Engineer: What are we designing against, and what do we start from?

Analyst: The target is a thioredoxin family protein from Acinetobacter, and the binder is an antibody Fv, one heavy and one light variable domain. Everything said here about structure or better binding is a computer prediction; none of it is a laboratory measurement. Residues are numbered sequentially along each chain as shown.

Target sequence: FQKILAAAPADRAIVVDIYADWCVACQPIEHRILKAPEVQAALAPYYLIKLDLSHYDQSHEALLKQWNILGPPTYLFLNKQQQEIRSLRLTGAFSQQELLQQLGSLSKAKDSN

Starting design: VH: EVQLVESGGGLVQPGGSLRLSCAASGFTFRGYYMHWVRQAPGKGLEWVAVINPRTGVAAYADSVKGRFTISADTSKNTAYLQMNSLRAEDTAVYYCARDDLRRGIPLDYWGQGTLVTVSS VL: DIQMTQSPSSLSASVGDRVTITCRASQDILDFLAWYQQKPGKAPKLLIYSADTLQSGVPSRFSGSGSGTDFTLTISSLQPEDFATYYCQQNKNFPWTFGQGTKVEIK

The two are predicted to dock like this:
Amino acid sequence: FQKILAAAPADRAIVVDIYADWCVACQPIEHRILKAPEVQAALAPYYLIKLDLSHYDQSHEALLKQWNILGPPTYLFLNKQQQEIRSLRLTGAFSQQELLQQLGSLSKAKDSN
Amino acid sequence: EVQLVESGGGLVQPGGSLRLSCAASGFTFRGYYMHWVRQAPGKGLEWVAVINPRTGVAAYADSVKGRFTISADTSKNTAYLQMNSLRAEDTAVYYCARDDLRRGIPLDYWGQGTLVTVSS
Amino acid sequence: DIQMTQSPSSLSASVGDRVTITCRASQDILDFLAWYQQKPGKAPKLLIYSADTLQSGVPSRFSGSGSGTDFTLTISSLQPEDFATYYCQQNKNFPWTFGQGTKVEIK
């Protein structure tokens, strides 16, 4: 994960999508919410990192522990300095409107500082 | 058969410490999240903490943050609740319960509970 | 934190009655709502999860409905073994939170 962050573009904020195929609560997010045109448009300015935990291994366990993540679904929102805005983190299932609200807040956080 | 058995409850003075255990059997322990939920005498249910046994990652209710620590030992199929700096308001029956994240079924099996009494 | 409010806090009913208990969340919890039954001196038992899905082994007279902020547990024909306290619980966000409970008593 740190290597993926190091390779990310420096000119945009980052959205991290943590999911797994075995995760029931992830299915509406992956198959409906992320595919909606409004969501696609709202995500376009950001660098999306998808972390697939379907074949869960030691590197995934280390990531979950390091970032204090209980498990999927989890969305992290990082500013252009790759610092997580912890108040925006989505833990557990969420609606399309909740995701759009967080993406709006992420944009305002960039503009504020 | 899924079984959860709590132990370690008892009488303790304010400011004291106690460690609860939750012994699990009948399922693949490391495949489930483990929770503690408490119930003060004559009161409702209050969620206390959760742990992912594979990673040790945990979350806590604000009322217990900094005083309680949830842990798990997958080699013993056992979850623990270390309770420090106990207060009278911590007096409750403490239940452990299983969380089936994969199926989205919260707290599908519960133990019978262990009583903690915090009294001078 | 998401607050869960149950109504009523208690009710009296006769065997055979249709019983309805409501639960309201302080914010949108989608369908991440569970219902539990607790008898005196016993641990809670899961009845319904995902707002409307019956747990295995739970009689079909129990049903759940609702989404968003307003949810209902219905017992279509109350049986002697159904006199208990019922709790709703949101499992959308940590901390998980329960309603204050609804005691169902014999009339």

Engineer: How does the starting design sit on the target?

Analyst: The heavy chain covers most of the site. In its first binding loop (CDR-H1), Tyr33 rests on target Leu70 and its side chain hydrogen-bonds to that residue's backbone. In CDR-H2, Asn52 makes a similar side-chain bond to the Leu70 backbone, Arg54 lies against target Tyr56 and pairs its charge with Glu61, Thr55 touches Glu61 and Leu64, and Val57 nestles among Lys65, Asn68, Ile69 and Leu70. In CDR-H3, Leu101 and Arg102 both lie on target Trp22. The light chain adds Phe32 on target Ala25 and Ala93, Lys92 in a salt bridge with Glu98, and Phe94 on Leu70.

Engineer: Begin with heavy Val57Ile. Valine touches target Lys65, Asn68, Ile69 and Leu70, and isoleucine is just one carbon larger. How does that mutant fare?

Analyst: It is a poorer predicted binder than the starting design, which remains the best design so far. The model gives no dependable placement for Ile57, so its new contacts can't be read. A likely reason is size: the space around Val57 may have little room for even a slightly bigger side chain.

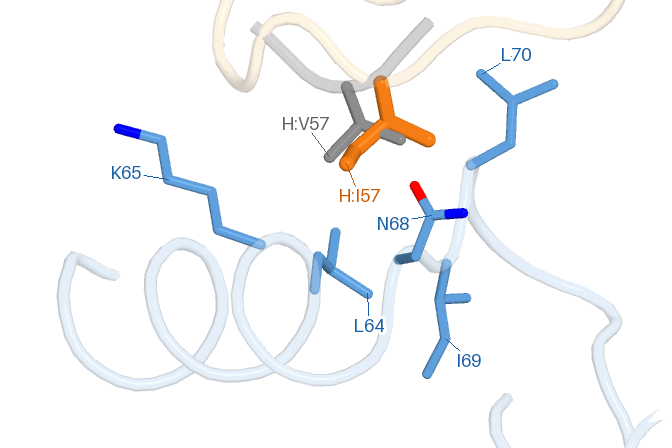
Heavy Val57Ile, with the old side chain in gray, the new one in orange, and target residues Leu64, Lys65, Asn68, Ile69 and Leu70 in blue. In every panel, a dashed line is a polar contact in that particular model; only those that persist from model to model count as bonds in the text.

Engineer: Now two edits together, heavy Arg54Asp and heavy Leu101Arg. Arg54 pairs with target Glu61 and touches Tyr56, while Leu101 sits on Trp22. What happens?

Analyst: The calculation disfavors the pair, and neither edit is kept. Neither new side chain is placed reliably. Asp54 would bring a negative charge towards the negative Glu61, which probably hurts, but with both edits made at once the blame can't be divided.

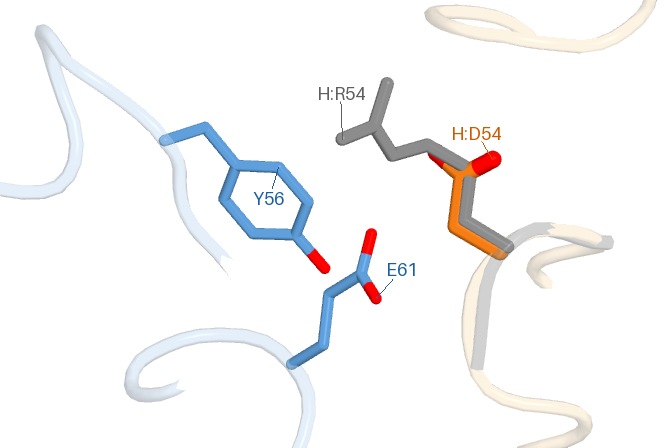
Heavy Arg54Asp beside target residues Tyr56 and Glu61.

Engineer: What about heavy Thr55Phe, next door in CDR-H2? The threonine touches target Glu61 and Leu64.

Analyst: This edit is predicted to be harmful, so threonine stays. The position of Phe55 is uncertain. Phenylalanine is much larger than threonine and can't hydrogen-bond through its side chain, so it may be a poor fit beside a charged glutamate.

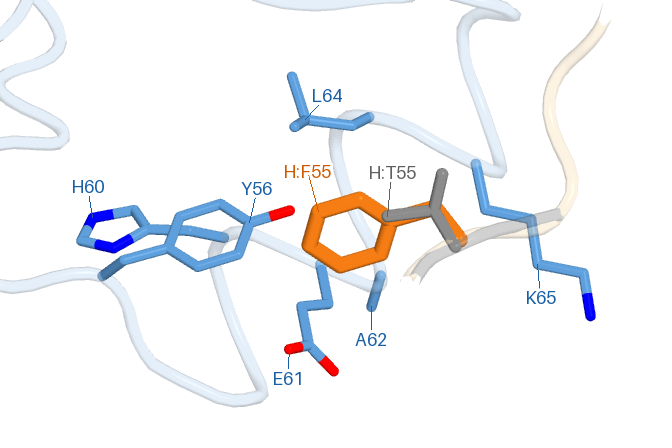
Heavy Thr55Phe, the variant laid onto the earlier design's pose, near target residues Tyr56, Glu61, Leu64 and Lys65.

Engineer: The next mutant joins heavy Tyr33Gly with heavy Arg54Lys. Tyr33 touches target Leu70 and bonds to its backbone; Arg54 has the Glu61 salt bridge and the Tyr56 contact. Lysine at least keeps the positive charge.

Analyst: The combination is a far poorer predicted binder, and the starting design still leads. No trustworthy pose emerges for either new residue. Glycine has no side chain with which to replace tyrosine's contacts, a plausible source of the damage, though the lysine's share is unknown.

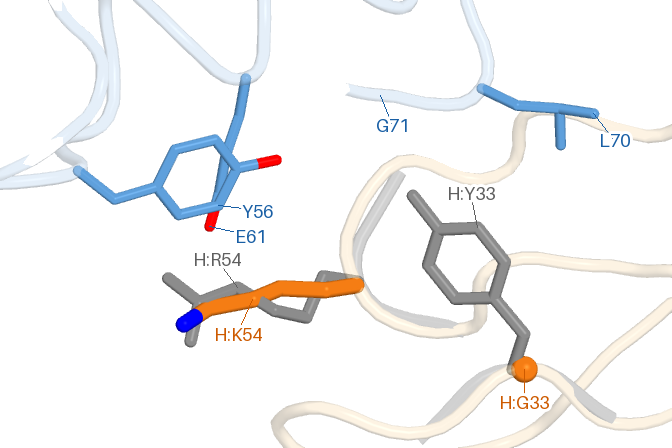
Heavy Tyr33Gly and heavy Arg54Lys, the variant laid onto the earlier design's pose, with target residues Tyr56, Glu61, Leu70 and Gly71.

Engineer: In CDR-H3, consider heavy Arg102Asn. The arginine lies on target Trp22. Does a shorter, neutral polar residue serve there?

Analyst: Asparagine is disfavored by the calculation, and arginine stays. Where Asn102 ends up is unclear. The likely loss is arginine's long, positively charged side chain, which can interact well with an aromatic ring such as tryptophan's.

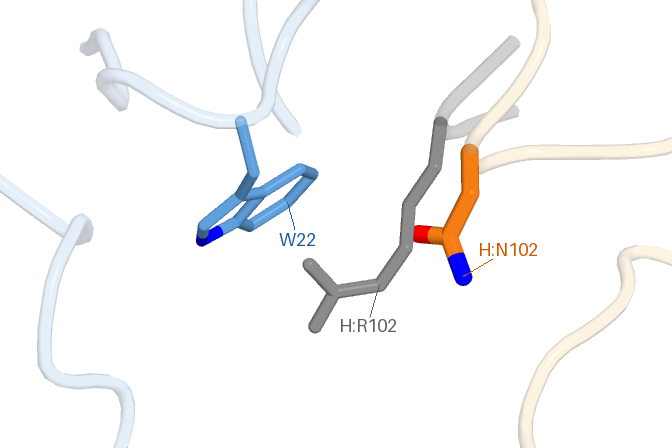
Heavy Arg102Asn facing target residue Trp22.

Engineer: Another pair: heavy Val57Leu with light Lys92Ser. Valine has its contacts from Lys65 to Leu70, and light Lys92, in CDR-L3, forms a salt bridge with target Glu98.

Analyst: Together they are predicted to be very harmful, so neither is carried forward. The model can't settle either side chain. Leucine is again larger than valine, and serine has no charge to offer Glu98. Both changes could contribute, and this mutant doesn't separate them.

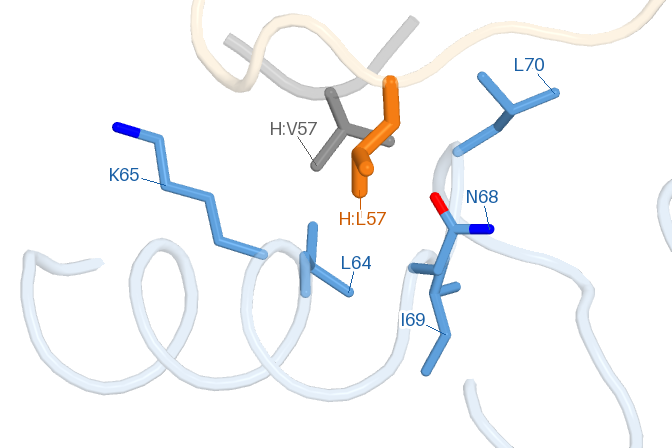
Heavy Val57Leu among target residues Leu64, Lys65, Asn68, Ile69 and Leu70.

Engineer: Back to heavy Arg102, this time as Arg102Tyr. An aromatic ring might stack on target Trp22, where the arginine now rests.

Analyst: The tyrosine mutant is a poorer predicted binder, and the best design so far is still the starting one. Tyr102 has no well-defined position. Like asparagine, tyrosine lacks arginine's positive charge, so the charge may be what counts beside Trp22.

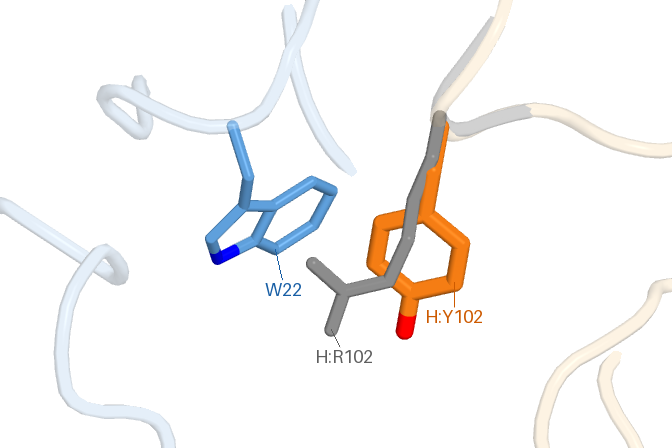
Heavy Arg102Tyr facing target residue Trp22.

Engineer: Next is heavy Arg54Pro, alone. It removes the side chain that pairs with target Glu61 and touches Tyr56, and puts a compact, uncharged one in its place.

Analyst: This edit is predicted to be very helpful, and the mutant becomes the best design so far. Pro54 rests on Glu61, while heavy Arg30, in CDR-H1, now forms a salt bridge with that same glutamate. One charge pair has replaced another, so the contacts alone don't explain so large a gain.

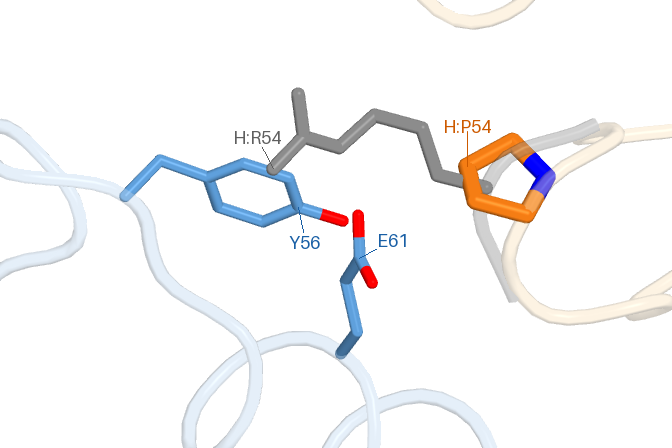
Heavy Arg54Pro beside target residues Tyr56 and Glu61.

Engineer: With Pro54 in place, try light Lys92Tyr. In this design the lysine touches target Ala93 as well as pairing with Glu98.

Analyst: The edit is predicted to be harmful here, so lysine stays. Tyr92 does make contacts: it lies on Ala93 and Phe94, its backbone bonds to the backbone of Ala93, and its side chain bonds to the backbone of Phe94. Light Leu30 also gains target Pro28. Against that, the Glu98 salt bridge goes, light Phe32 leaves Ala93, and light Asn93 loses a bond to the Thr91 backbone. Perhaps two large aromatic residues, Tyr92 and Phe32, compete for the space around Ala93.

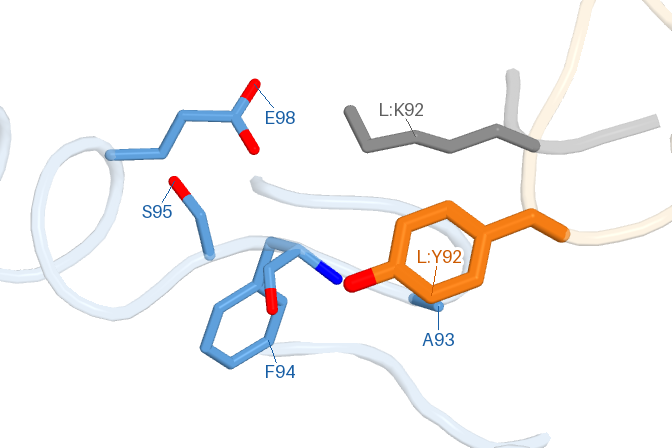
Light Lys92Tyr with target residues Ala93, Phe94, Ser95 and Glu98.

Engineer: Heavy Leu101Met, then. In the current design Leu101 no longer lies on target Trp22 and only grazes Pro72.

Analyst: The swap is predicted to be harmless, with no real gain or loss, and leucine is retained. Met101 makes the same faint contact with Pro72. Both side chains are nonpolar and similar in size, so a near tie is unsurprising.

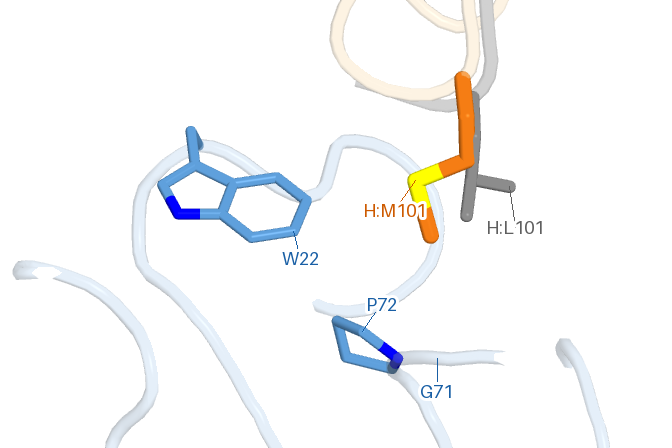
Heavy Leu101Met near target residues Trp22, Gly71 and Pro72.

Engineer: Larger residues have been tried at heavy 57, so what of a smaller one, Val57Ala? The valine now touches target Asn68, Ile69 and Leu70.

Analyst: Alanine makes a far poorer predicted binder, and valine holds its place. No clear pose is available for Ala57. The smaller side chain probably gives up nonpolar contact with Ile69 and Leu70.

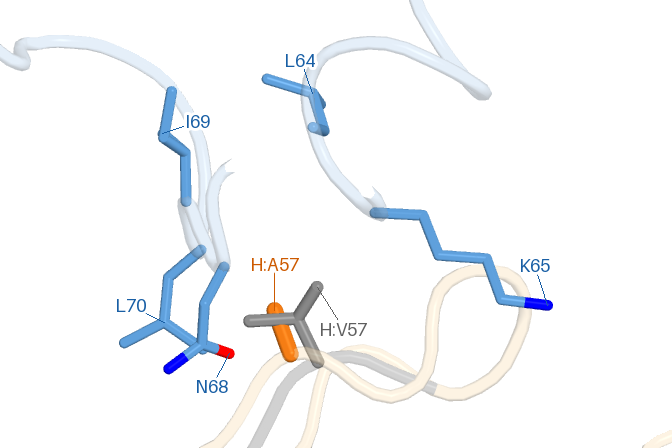
Heavy Val57Ala with target residues Leu64, Lys65, Asn68, Ile69 and Leu70.

Engineer: Two edits again: heavy Leu101Phe and light Phe94Leu. Leu101 grazes target Pro72, and light Phe94 lies on Leu70.

Analyst: The pair is favored by the calculation and becomes the best design so far, with both edits carried forward. Phe101 now lies on Trp22, an aromatic partner that suits it, whereas Leu94 only brushes Leu70. Heavy Asn52 also loses its bond to the Leu70 backbone. The new aromatic contact is the more obvious benefit, but this mutant can't assign the credit.

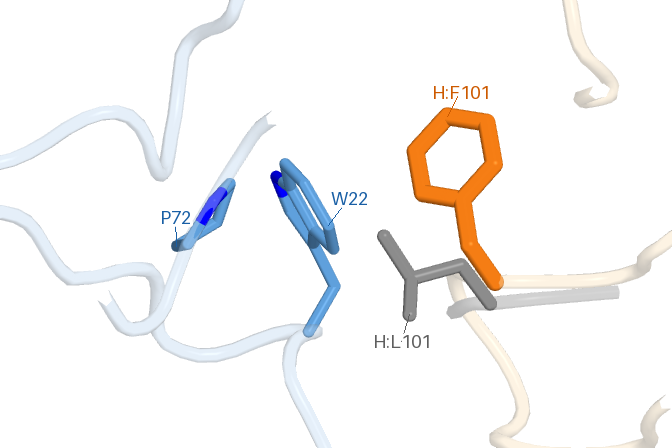
Heavy Leu101Phe near target residues Trp22 and Pro72.

Engineer: Now light Phe32Leu together with light Lys92Tyr. Phe32 sits on target Ala25 and Ala93; Lys92 touches Ala93 and pairs with Glu98.

Analyst: This mutant is a better predicted binder and takes over as the best design so far. Leu32 moves to target Val24, and Tyr92 lies on Ala93. In the heavy chain, Asn52 gains a hydrogen bond to Tyr56, Thr55 reaches Lys65, and Phe101 also touches Tyr56. The Glu98 salt bridge is gone, as is light Asn93's bond to the Thr91 backbone. A smaller residue at 32 may leave Tyr92 more room at Ala93. That would fit the earlier result for Lys92Tyr alone, although the rest of the design has changed since then too.

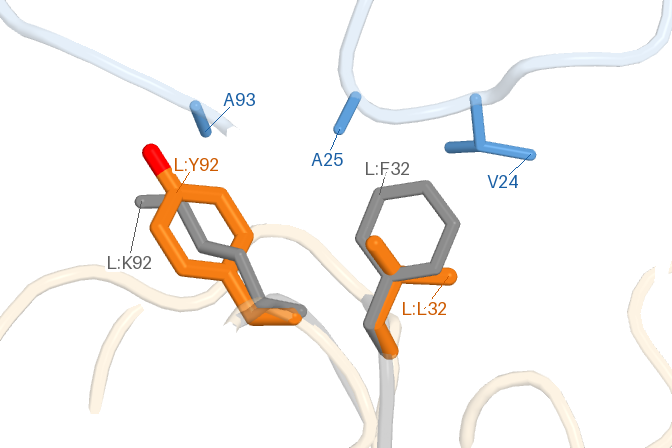
Light Phe32Leu and light Lys92Tyr, the old binder laid onto the new pose, with target residues Val24, Ala25 and Ala93.

Engineer: Light Leu94Phe restores the original residue at that position. Leu94 makes only slight contact with target Leu70. Does the ring matter?

Analyst: Hardly at all: the two are predicted to be about equal, and Leu94 stays. Phe94 does lie more fully on Leu70, yet the extra contact brings no predicted gain. This part of the light chain seems to contribute little, which makes Phe101 the likelier source of the earlier improvement, though not a proven one.

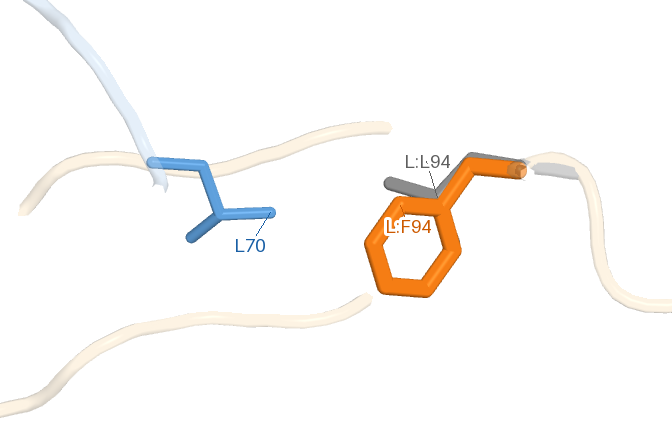
Light Leu94Phe beside target residue Leu70.

Engineer: What about light Leu30Pro with light Leu94Ile? Leu30, in CDR-L1, touches target Val24 and Pro28, and Leu94 still only brushes Leu70.

Analyst: The calculation disfavors this pair, and both leucines remain. Pro30 keeps just a trace of contact with Pro28, Ile94 has no lasting contact, and light Asn93 comes away from Gly92 and Ala93. The lost nonpolar contact at position 30 is a reasonable suspect, but the edits aren't separated.

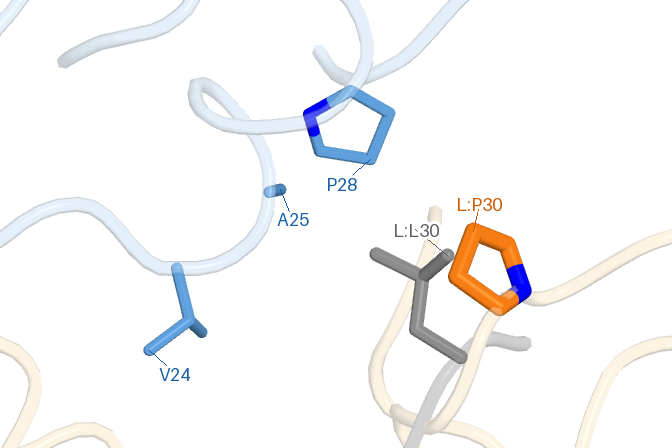
Light Leu30Pro with target residues Val24, Ala25 and Pro28.

Engineer: One more change at heavy 57: Val57Asp, which puts a negative charge where valine touches target Asn68, Ile69 and Leu70.

Analyst: It is predicted to be strongly harmful, and valine is kept. The model offers no firm position for Asp57. A charged side chain is poorly suited to nonpolar neighbors like Ile69 and Leu70.

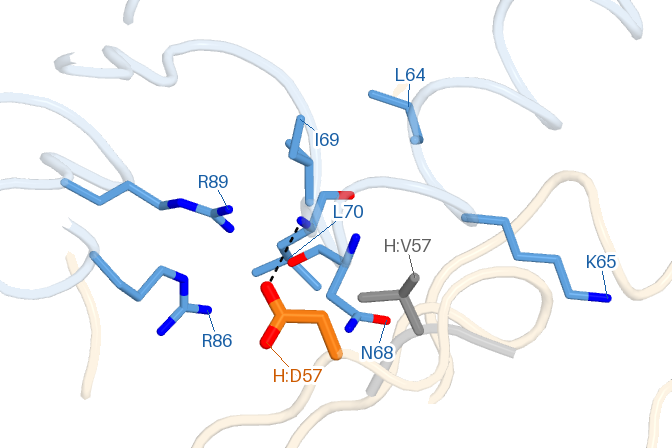
Heavy Val57Asp among target residues Leu64, Lys65, Asn68, Ile69 and Leu70.

Engineer: And a charge at light 30, with Leu30Asp? The leucine there touches target Val24 and Pro28.

Analyst: Aspartate gives a poorer predicted binder, so Leu30 stays. Asp30 still touches Pro28 but loses Val24, and heavy Phe101 loses its contact with Tyr56. A charged group is probably a bad match for this nonpolar patch.

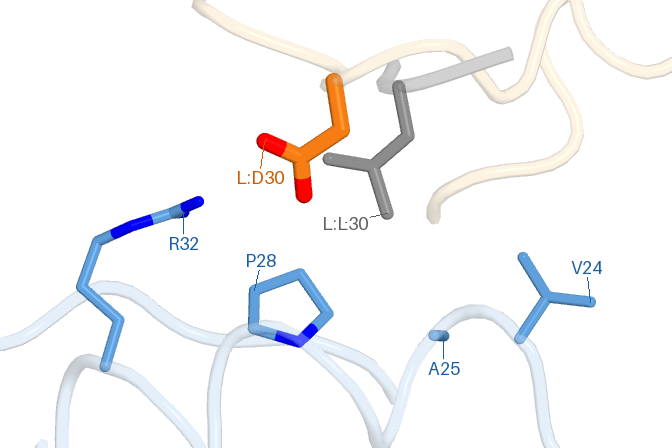
Light Leu30Asp with target residues Val24, Ala25, Pro28 and Arg32.

Engineer: Consider heavy Arg30Gln. Arg30 holds the salt bridge to target Glu61, and glutamine is polar but neutral.

Analyst: The change is predicted to be harmless, neither better nor worse to any real degree, and arginine is retained. Gln30 makes only marginal contact with Glu61. The salt bridge therefore seems to add little to predicted binding.

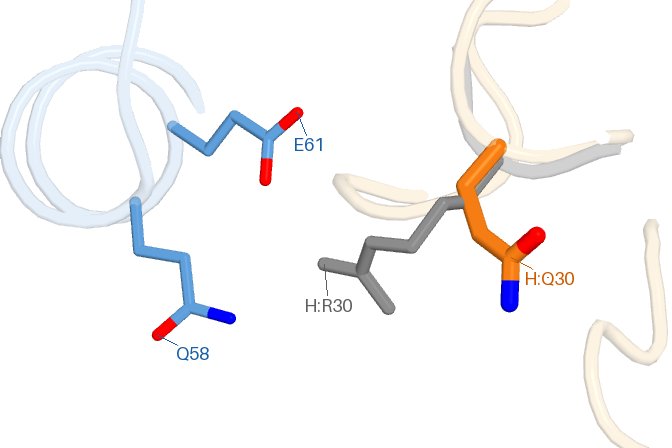
Heavy Arg30Gln near target residues Gln58 and Glu61.

Engineer: So which design finishes as the best, and what does it carry?

Analyst: It is the one with heavy Arg54Pro and Leu101Phe, and light Phe32Leu, Lys92Tyr and Phe94Leu. It is a far better predicted binder than the starting design, and its modelled interface is confident. Whether it binds in reality is unknown.

Final design: VH: EVQLVESGGGLVQPGGSLRLSCAASGFTFRGYYMHWVRQAPGKGLEWVAVINPPTGVAAYADSVKGRFTISADTSKNTAYLQMNSLRAEDTAVYYCARDDFRRGIPLDYWGQGTLVTVSS VL: DIQMTQSPSSLSASVGDRVTITCRASQDILDLLAWYQQKPGKAPKLLIYSADTLQSGVPSRFSGSGSGTDFTLTISSLQPEDFATYYCQQNYNLPWTFGQGTKVEIK

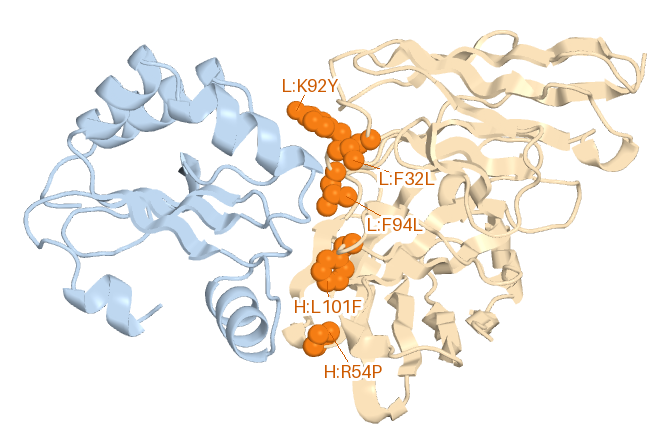
The whole final complex, with the target in pale blue, the binder in pale orange, and the side chains that differ from the start as orange spheres.

Engineer: What does this target want from a binder?

Analyst: The predictions favor a heavy chain that fits closely around target Leu70. Heavy 57 is the clearest case: valine is preferred, alanine and aspartate are strongly disfavored, isoleucine is worse, and leucine did badly in a pair. That points to a nonpolar side chain of just this size. Heavy Tyr33 both touches Leu70 and bonds to its backbone, and it looks worth keeping, though it was changed only alongside another edit.

Around Glu61, proline at heavy 54 is the strongest single gain, for reasons the contacts leave open. Threonine at 55 is preferred to phenylalanine, and a positive charge at heavy 30 appears optional.

Near Trp22 and Tyr56, the predictions favor arginine at heavy 102 over asparagine or tyrosine, and probably phenylalanine at 101, where leucine and methionine are equivalent.

On the light chain, position 30 calls for a nonpolar side chain such as leucine to meet Val24 and Pro28; aspartate is disfavored, and proline fared poorly in a pair. Tyrosine at 92 is favored together with leucine at 32, but not in the earlier design that kept Phe32, so those two positions are best chosen together. Light 94 accepts leucine or phenylalanine equally. The main things to avoid are charge on the nonpolar patches, any change of size at heavy 57, and judging an edit by its number of contacts alone.